Designing a minibinder for Csm2

How can a small protein cover exposed aromatic rings while also suiting the acids and bases around them? A nonpolar patch gains from being shielded from water, but a charged group pays for burial unless it finds a partner. This mostly helical site on Csm2, a type III-A CRISPR-associated protein from Thermosipho, presents both kinds of surface. Nothing here has been tested at the bench: all structures and effects on binding are a model's predictions.

Target sequence: MVIDKETAKKILDKNLDRGGIFLFKNSEELAKYISKYVNSTQLRKYFGEVKKISENEETFKYEIRKFLAIMLYSIARNKKVVNNKNKKGKNENEEINRILDDFSKSITNMVQVVSEGDLNYLKRFKDFFEAVVAYYKFYNPNSK

Starting binder, 92 residues: MSKKDEKKQVKKVIKLFKDLIKKFLKKYEEAKKKTKKSLSENTEFVDDTMDLIDDLFDKGGLDLKNEKSPAVQLFAELFPRFLMLVAYGKDQ

Predicted starting complex, target first:
């Protein structure tokens, strides 16, 4: 699952998504997709950086690009070693890495759309990321 | 699960969301008095909202994997409506 640039624009433009139906549907789908493979602590750390992005017309595009660079570096460090010696572990690690790559691509596309937009796009991105974190808890409760 | 136990769990979910909304509205009103612009820039309010959501899941005690449970179905219906309320509040 990858949120492409066209889908990202529909999520982030409040004139295209009345009531946020598309935003919350896609945030749930992304949260479900990453729920087993993206670490909860890391996801909340990324959101911690997102919520701090200043809603300042002169600086927000720089700040969101900086956030993206930090997140992509963190995700690259979390990729799993693929080892041919253990076929079962190999397939799981390849799936984990694919899902991390898909998450990275999705957020990259969304950041690109925010960078081409205005502060309303930033506010929608914050809402989207918050919803992903919230839905993540629904699909990955600690009570097991 | 007996029908009696199912009714108890449904009532628990209703109570959980009533308490959640009450706490959120209190935090919203407090934050609105202090914040004259967008509440999405009030990181304390955003953190408080996420803490309320964490508490909801920690206190719920539901097996959310039981998709046929009426209580889980109700929880799944109410949760996105709460998130819509949060987003609406931050858009003020």
């Amino acid at each position: 699952m990858v949120i492409d640039k066209e889908t990202a624009k529909k999520i982030l433009d409040k004139n295209l998504d009345r009531g946020g139906i598309f935003l919350f549907k896609n945030s749930e789908e992304l949260a479900k997709y990453i729920s087993k493979y993206v670490n909860s602590t890391q996801l909340r750390k990324y959101f911690g950086e997102v919520k701090k992005i200043s809603e300042n017309e002169e600086t927000f595009k720089y700040e969101i690009r900086k956030f993206l660079a930090i997140m992509l570096y963190s995700i690259a460090r979390n990729k799993k070693v693929v080892n041919n010696k253990n076929k079962k572990g190999k397939n799981e690690n390849e799936e984990i890495n694919r899902i991390l790559d898909d998450f990275s691509k999705s957020i990259t596309n969304m950041v690109q759309v925010v960078s081409e937009g205005d502060l309303n796009y930033l506010k929608r991105f914050k809402d989207f990321f918050e919803a992903v974190v919230a839905y993540y808890k629904f699909y990955n409760p600690n009570s097991k | 699960m007996s029908k009696k136990d199912e009714k108890k769990q449904v009532k628990k979910v209703i109570k959980l969301f009533k308490d959640l909304i009450k706490k959120f509205l209190k935090k919203y009103e407090e934050a609105k008095k202090k914040t004259k612009k967008s509440l999405s820039e009030n990181t304390e309010f955003v953190d408080d909202t996420m803490d309320l959501i964490d508490d909801l899941f920690d206190k719920g005690g539901l097996d959310l994997k039981n998709e046929k449970s009426p209580a889980v179905q109700l929880f799944a219906e109410l949760f996105p409506r709460f998130l819509m309320l949060v987003a609406y509040g931050k858009d003020q």

The binder meets the target through its second and third helices and the loop preceding the second. Each candidate carries mutations in the binder and is compared with the parent, the best design so far. A candidate is discarded unless it becomes the new parent.

Q: What happens on changing valine 46 to leucine and leucine 83 to serine?

A: Predicted affinity is lower. In the parent, Val46 rests against target Phe47 and Lys51, and Leu83 against target Phe24, Ala134 and Tyr135. The candidate cannot be placed reliably, so its contacts are unknown. A small polar serine could leave a nonpolar patch uncovered, and leucine could crowd position 46; either may be responsible.

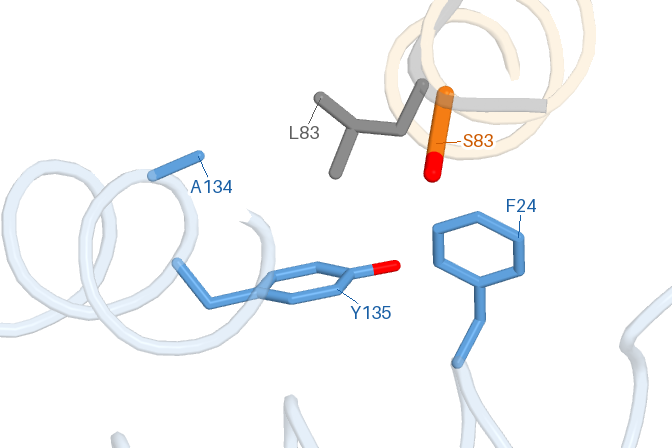
Leucine 83 to serine, overlaid on the parent's pose near target Phe24, Ala134 and Tyr135, with the old side chain gray, the new one orange and target residues blue. Dashes in these pictures mark polar contacts in a single prediction; the description keeps to bonds found in a majority of the models.

Q: How does the binder respond to alanine 76 to arginine with methionine 84 to isoleucine?

A: The calculation strongly favors the pair, and this becomes the parent. Arg76 keeps alanine's contact with target Phe138 and adds a salt bridge to target Glu28. Ile84 lies against target Phe24, as methionine did. Arginine's long stem and charged tip plausibly suit a ring with an acid nearby, though this candidate cannot separate the mutations.

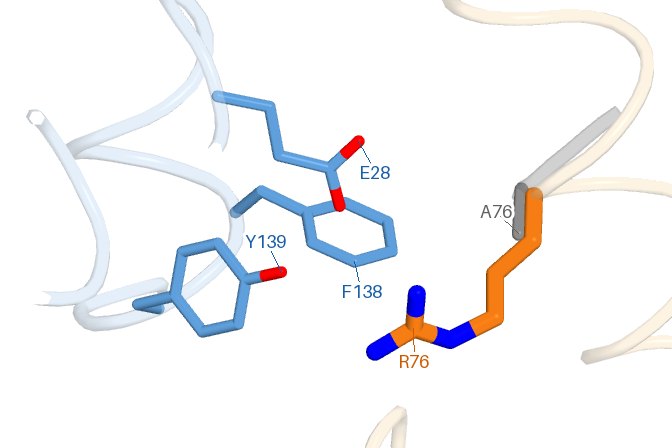
Alanine 76 to arginine, with target Glu28, Phe138 and Tyr139.

Q: What about serine 40 to aspartate with methionine 50 to leucine?

A: This candidate comes out behind in the prediction. Ser40 hydrogen-bonds to target Glu55, whereas Asp40 puts a negative charge near both Glu55 and target Asp127. Binder Ser38 also loses its hydrogen bond to Glu55. Leu50 retains methionine's contact with target Val133 but trades Glu130 for Phe47. Repulsion at the loop is a likely cost, although leucine may contribute.

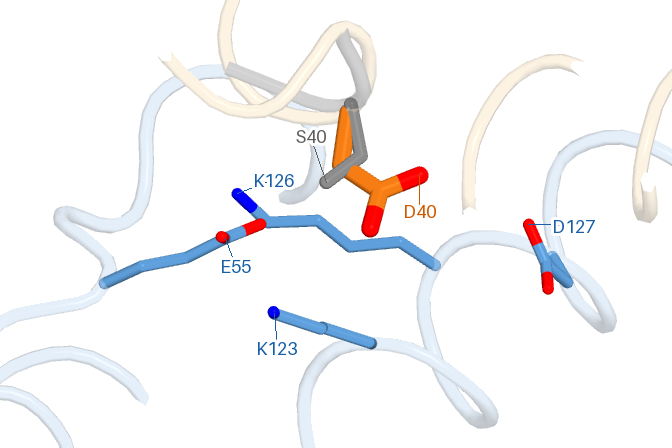
Serine 40 to aspartate, with target Glu55, Lys123, Lys126 and Asp127.

Q: What is the effect of phenylalanine 79 to lysine?

A: Predicted affinity is much lower. The parent's Phe79 sits among target Ala134, Tyr135 and Phe138, and with lysine the model finds no dependable binding arrangement. Replacing a broad ring with a flexible charged chain probably sacrifices packing in a place poorly suited to charge.

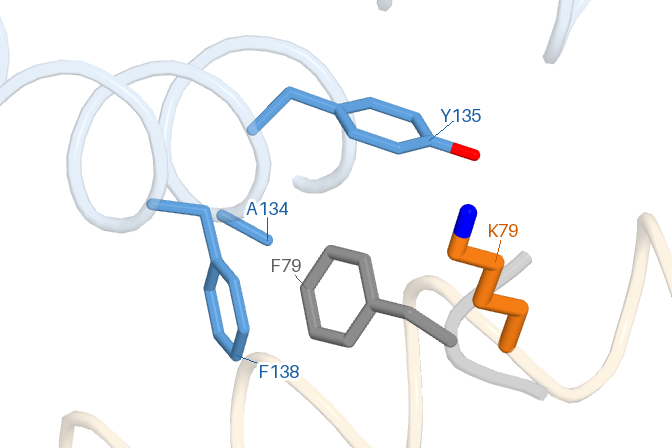
Phenylalanine 79 to lysine, with target Ala134, Tyr135 and Phe138.

Q: How does glutamate 41 to tyrosine fare?

A: It is disfavored by the calculation. Glu41 lies close to the like charge of target Glu55, but also packs against that residue and hydrogen-bonds to its backbone. Tyr41 touches target Ile53, Ser54 and Glu55 without that bond. Relieving the repulsion apparently does not repay the lost bond in this parent.

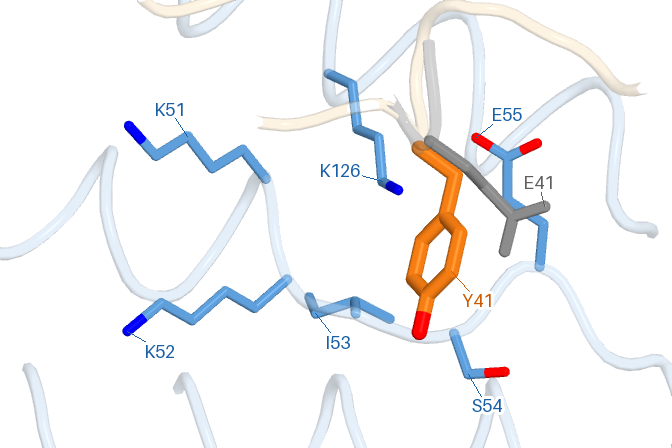
Glutamate 41 to tyrosine, with the target stretch from Lys51 to Glu55 and Lys126.

Q: What follows from methionine 50 to tryptophan with lysine 90 to arginine?

A: The pair falls far behind in the prediction. Met50 ordinarily lies against target Glu130 and Val133, while Lys90 forms salt bridges with target Asp127 and Glu130. The candidate's placement is too uncertain to read contacts from. Tryptophan may be too bulky, or arginine may present its charge in an unsuitable geometry.

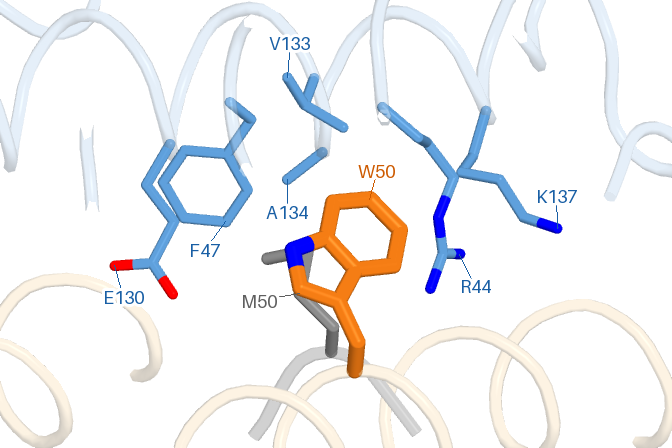
Methionine 50 to tryptophan, with target Arg44, Phe47, Glu130, Val133, Ala134 and Lys137.

Q: And phenylalanine 75 to asparagine with lysine 90 to serine?

A: The calculation strongly disfavors them. Phe75 covers part of target Phe138, and Lys90 pairs with target Asp127 and Glu130. The replacements remove an aromatic ring and a positive charge, and no trustworthy pose emerges. Either loss could account for the result.

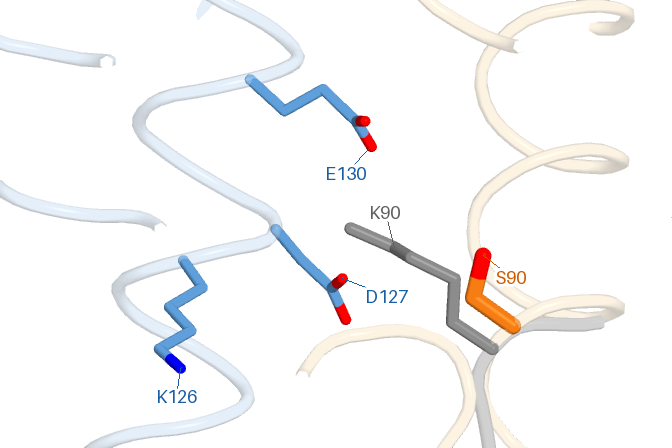
Lysine 90 to serine, overlaid on the parent's pose near target Lys126, Asp127 and Glu130.

Q: What does phenylalanine 79 to serine do?

A: Predicted affinity is far lower. Ser79 hydrogen-bonds to target Tyr135 in place of the ring's packing against Ala134, Tyr135 and Phe138. The binder shifts: its Phe57 reaches target Ala134 and Tyr135, and its Glu67 pairs with target Lys32, while its Ser38, Ser40 and Glu41 lose their hydrogen bonds to target Glu55. Together with the lysine result, this suggests that position 79 needs nonpolar bulk to seat the binder.

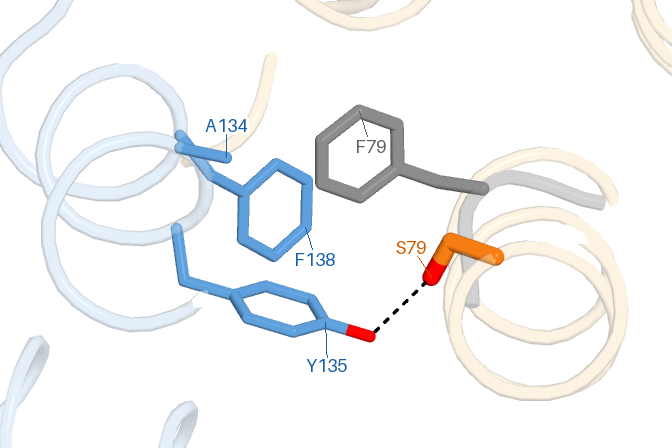
Phenylalanine 79 to serine, with target Ala134, Tyr135 and Phe138.

Q: Where does arginine 81 to tyrosine leave the design?

A: It comes out ahead in the prediction and becomes the parent. Neither side chain at this third-helix position touches the target consistently, so the contacts do not explain the gain. An effect within the binder's own fold is possible.

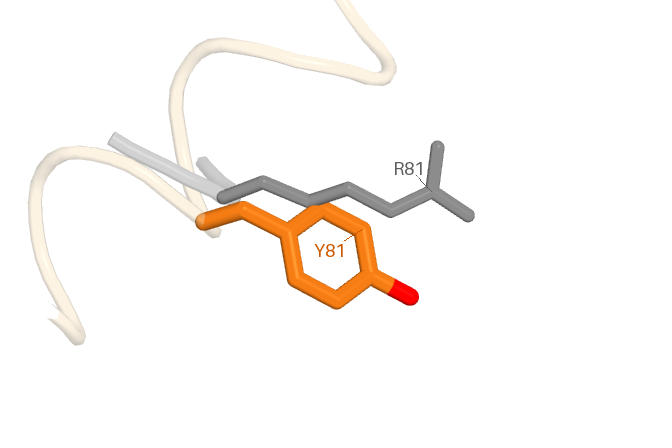
Arginine 81 to tyrosine, with no target residue near enough to draw.

Q: What if glutamate 41 to tyrosine is combined with leucine 64 to tryptophan?

A: Predicted affinity is about the same, and the parent stays. Tyr41 touches target Glu55 but again lacks the backbone hydrogen bond. In a binder loop, Trp64 keeps leucine's contact with target Phe138 and extends to Pro141. Binder Thr43 gains target Lys52 and binder Lys65 gains Pro141, while binder Ile53 leaves target Ala134. Tryptophan may offset a cost from tyrosine, but the parent has changed since tyrosine was tried alone.

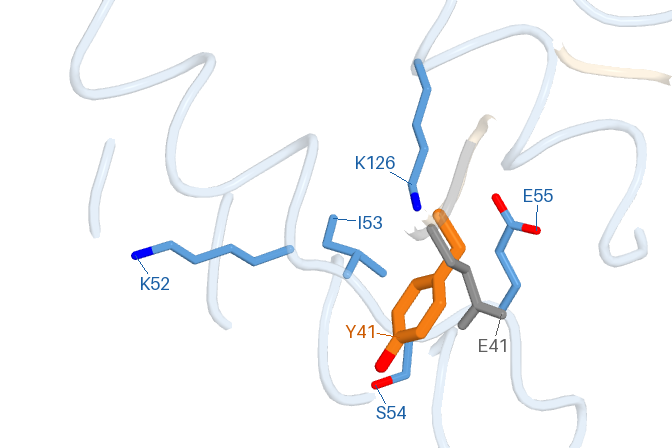
Glutamate 41 to tyrosine, with the target stretch from Lys52 to Glu55 and Lys126.

Q: What comes of isoleucine 84 to leucine?

A: The prediction is essentially level, so Ile84 is retained. Both side chains rest on target Phe24. They match in size and nonpolar character, and this contact seems indifferent to where the chain branches.

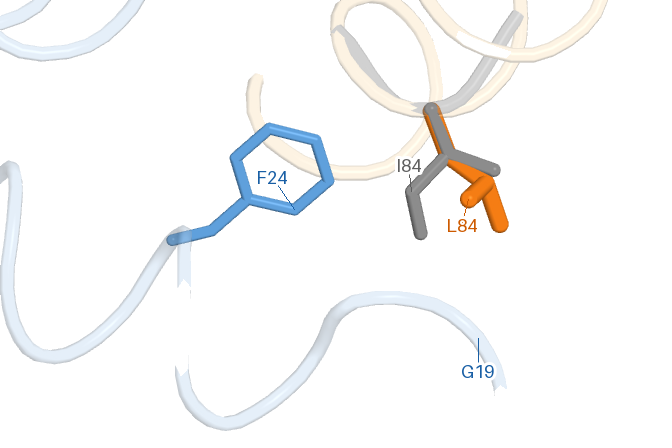
Isoleucine 84 to leucine, with target Gly19 and Phe24.

Q: How is arginine 76 to methionine received?

A: The calculation disfavors it. Methionine still touches target Phe138 but cannot form the salt bridge to target Glu28. Binder Asp54 also loses its bridge to target Lys137, and binder Phe79 its contact with Phe138. This suggests that arginine's charged tip contributes something its stem alone does not.

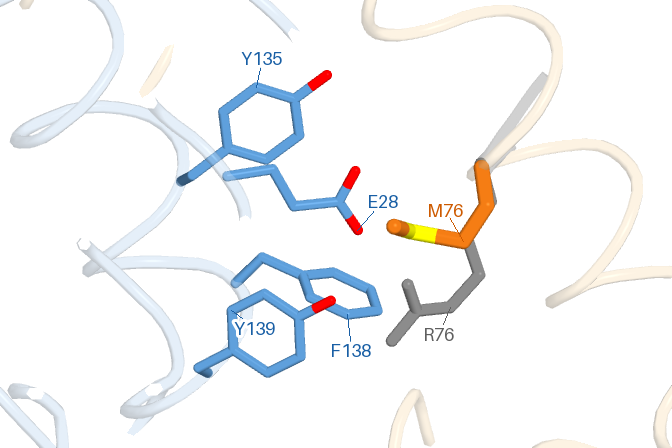
Arginine 76 to methionine, with target Glu28, Tyr135, Phe138 and Tyr139.

Q: What is the result of lysine 90 to leucine?

A: This candidate lands well behind in the prediction. Leucine offers no charge to target Asp127 and Glu130, lysine's salt-bridge partners, and the model cannot settle on a pose. With no accompanying mutation, this points to Lys90 as an anchor. Charge may not be the whole requirement, since the arginine candidate also fared badly, albeit with a second mutation.

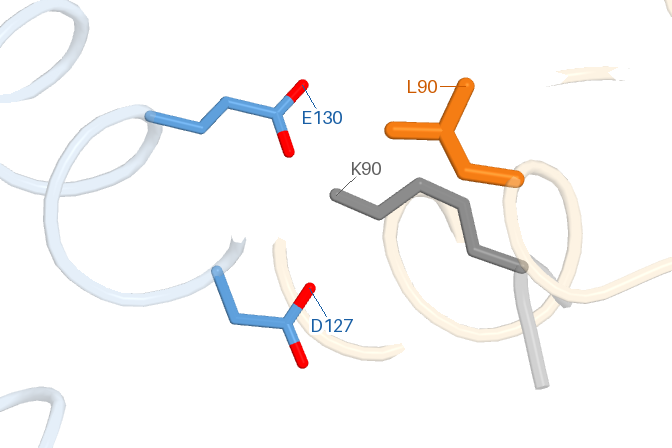
Lysine 90 to leucine, with target Asp127 and Glu130.

Q: What happens with methionine 50 to arginine?

A: It is heavily disfavored by the calculation. Arg50 keeps the contact with target Val133, loses the one with Glu130, and brings a positive charge close to target Arg44. Repulsion probably adds to a poorer fit. The leucine and tryptophan candidates, though both double mutants, are also consistent with a preference for a slender, flexible, neutral chain.

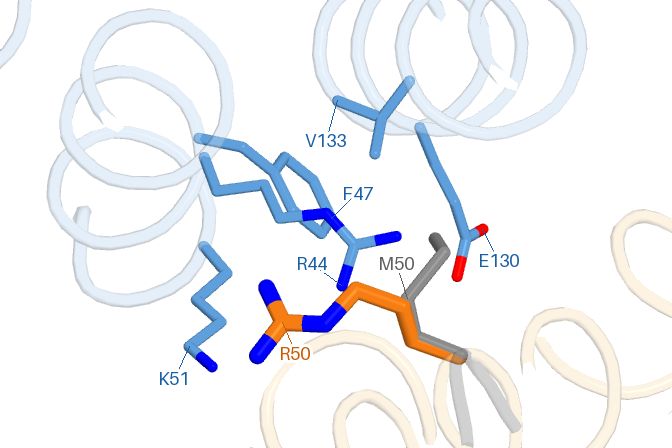
Methionine 50 to arginine, with target Arg44, Phe47, Lys51, Glu130 and Val133.

Q: How does aspartate 54 to glutamate compare?

A: Predicted affinity is lower. Asp54, on the second helix, forms salt bridges with target Arg44 and Lys137, whereas Glu54 only grazes target Arg44 and Lys144. Binder Met50 gains target Ala134, and binder Phe79 loses target Phe138. The charge is unchanged, so the extra methylene presumably carries it out of position.

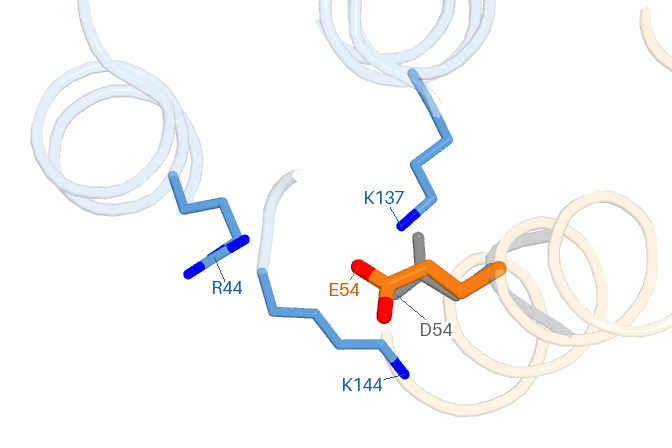
Aspartate 54 to glutamate, with target Arg44, Lys137 and Lys144.

Q: What about arginine 76 to valine?

A: Valine comes out behind in the prediction. It preserves contact with target Phe138, but the bridge to target Glu28 disappears, and binder Phe79 again leaves Phe138. Long and short nonpolar replacements both fall short, which strengthens the case for a positive charge here.

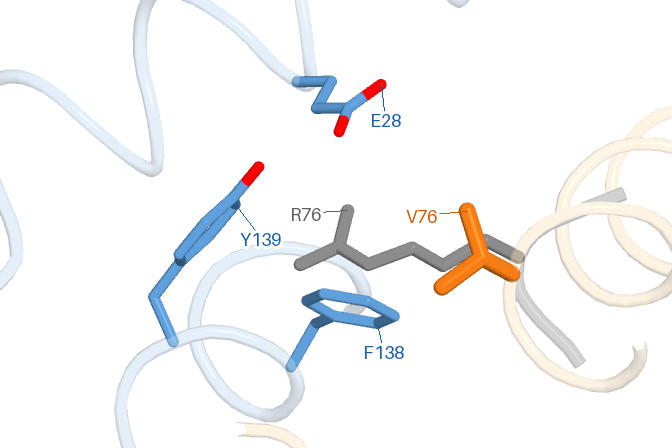
Arginine 76 to valine, with target Glu28, Phe138 and Tyr139.

Q: What does aspartate 54 to serine bring?

A: The calculation disfavors this mutation. Serine merely brushes target Lys137, giving up the bridges to it and to Arg44. Binder Met50 gains target Ala134, while binder Val46 loses target Lys51. Taken with glutamate, this implies that the position needs both aspartate's charge and its reach.

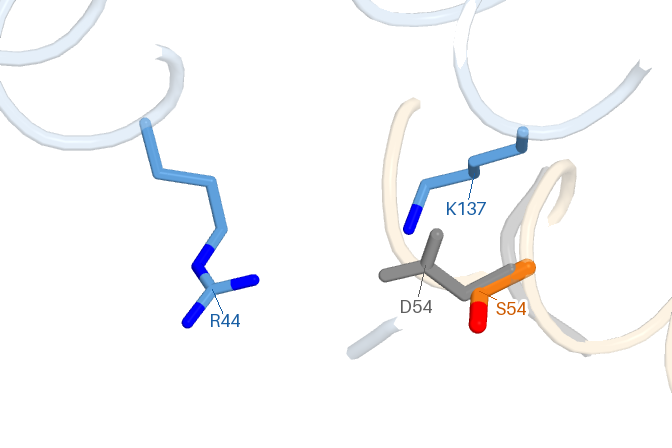
Aspartate 54 to serine, with target Arg44 and Lys137.

Q: How does proline 80 to leucine fare?

A: Predicted affinity is higher, making this the new parent. Pro80 hardly touches target Tyr135, whereas Leu80 packs against target Phe24. Binder Leu83 gains target Ala134, although binder Phe79 loses target Phe138. Leucine probably helps by covering more of Phe24, and may also steady the third helix by supplying the backbone hydrogen-bond donor that proline lacks.

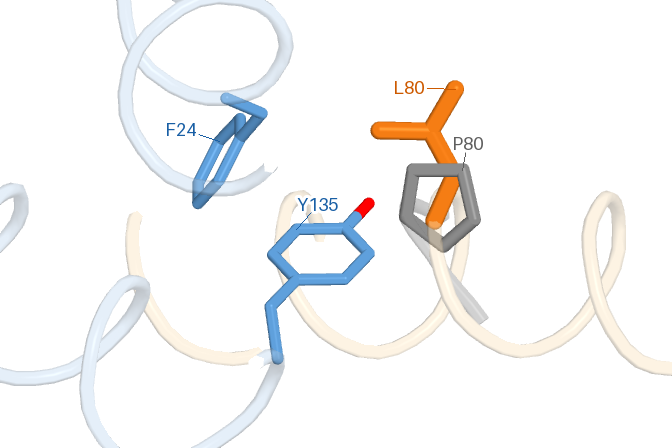
Proline 80 to leucine, with target Phe24 and Tyr135.

That candidate is the best overall. It carries alanine 76 to arginine, proline 80 to leucine, arginine 81 to tyrosine and methionine 84 to isoleucine. It comes out far ahead of the start in the prediction, and its interface is modelled with confidence.

Final sequence: MSKKDEKKQVKKVIKLFKDLIKKFLKKYEEAKKKTKKSLSENTEFVDDTMDLIDDLFDKGGLDLKNEKSPAVQLFRELFLYFLILVAYGKDQ

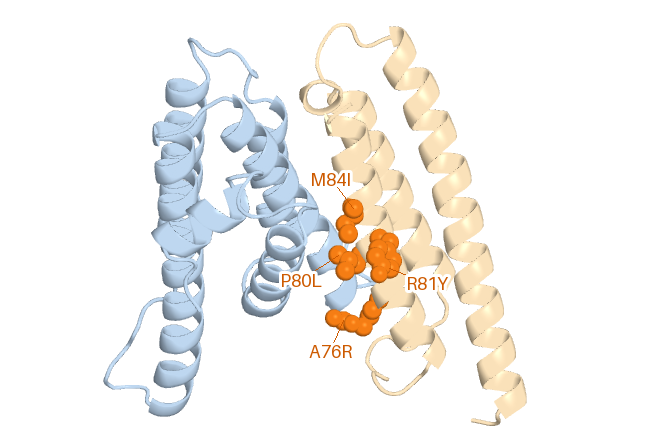
The final complex, with the target pale blue, the binder pale orange and side chains that differ from the start as orange spheres.

What does this target want from a binder? The predictions favor a nonpolar center: a ring at binder position 79 against target Ala134 and Tyr135, leucine at 80, and isoleucine or leucine at 84 against target Phe24. Binder Leu83 and Phe75 add to this surface, though neither is tested alone. Methionine remains the choice at 50, and tyrosine is preferred to arginine at 81 for reasons the contacts do not reveal.

Around that center, the predictions favor well-placed charges: binder Lys90 for target Asp127 and Glu130, binder Arg76 for target Glu28, and binder Asp54 for target Arg44 and Lys137. They also favor keeping the binder loop's hydrogen bonds to target Glu55. They weigh against polar or charged side chains at 79, a positive charge at 50, probably an acid at 40, and neutralizing any of those three charged positions. Even at the same charge, lengthening Asp54 lowers predicted affinity.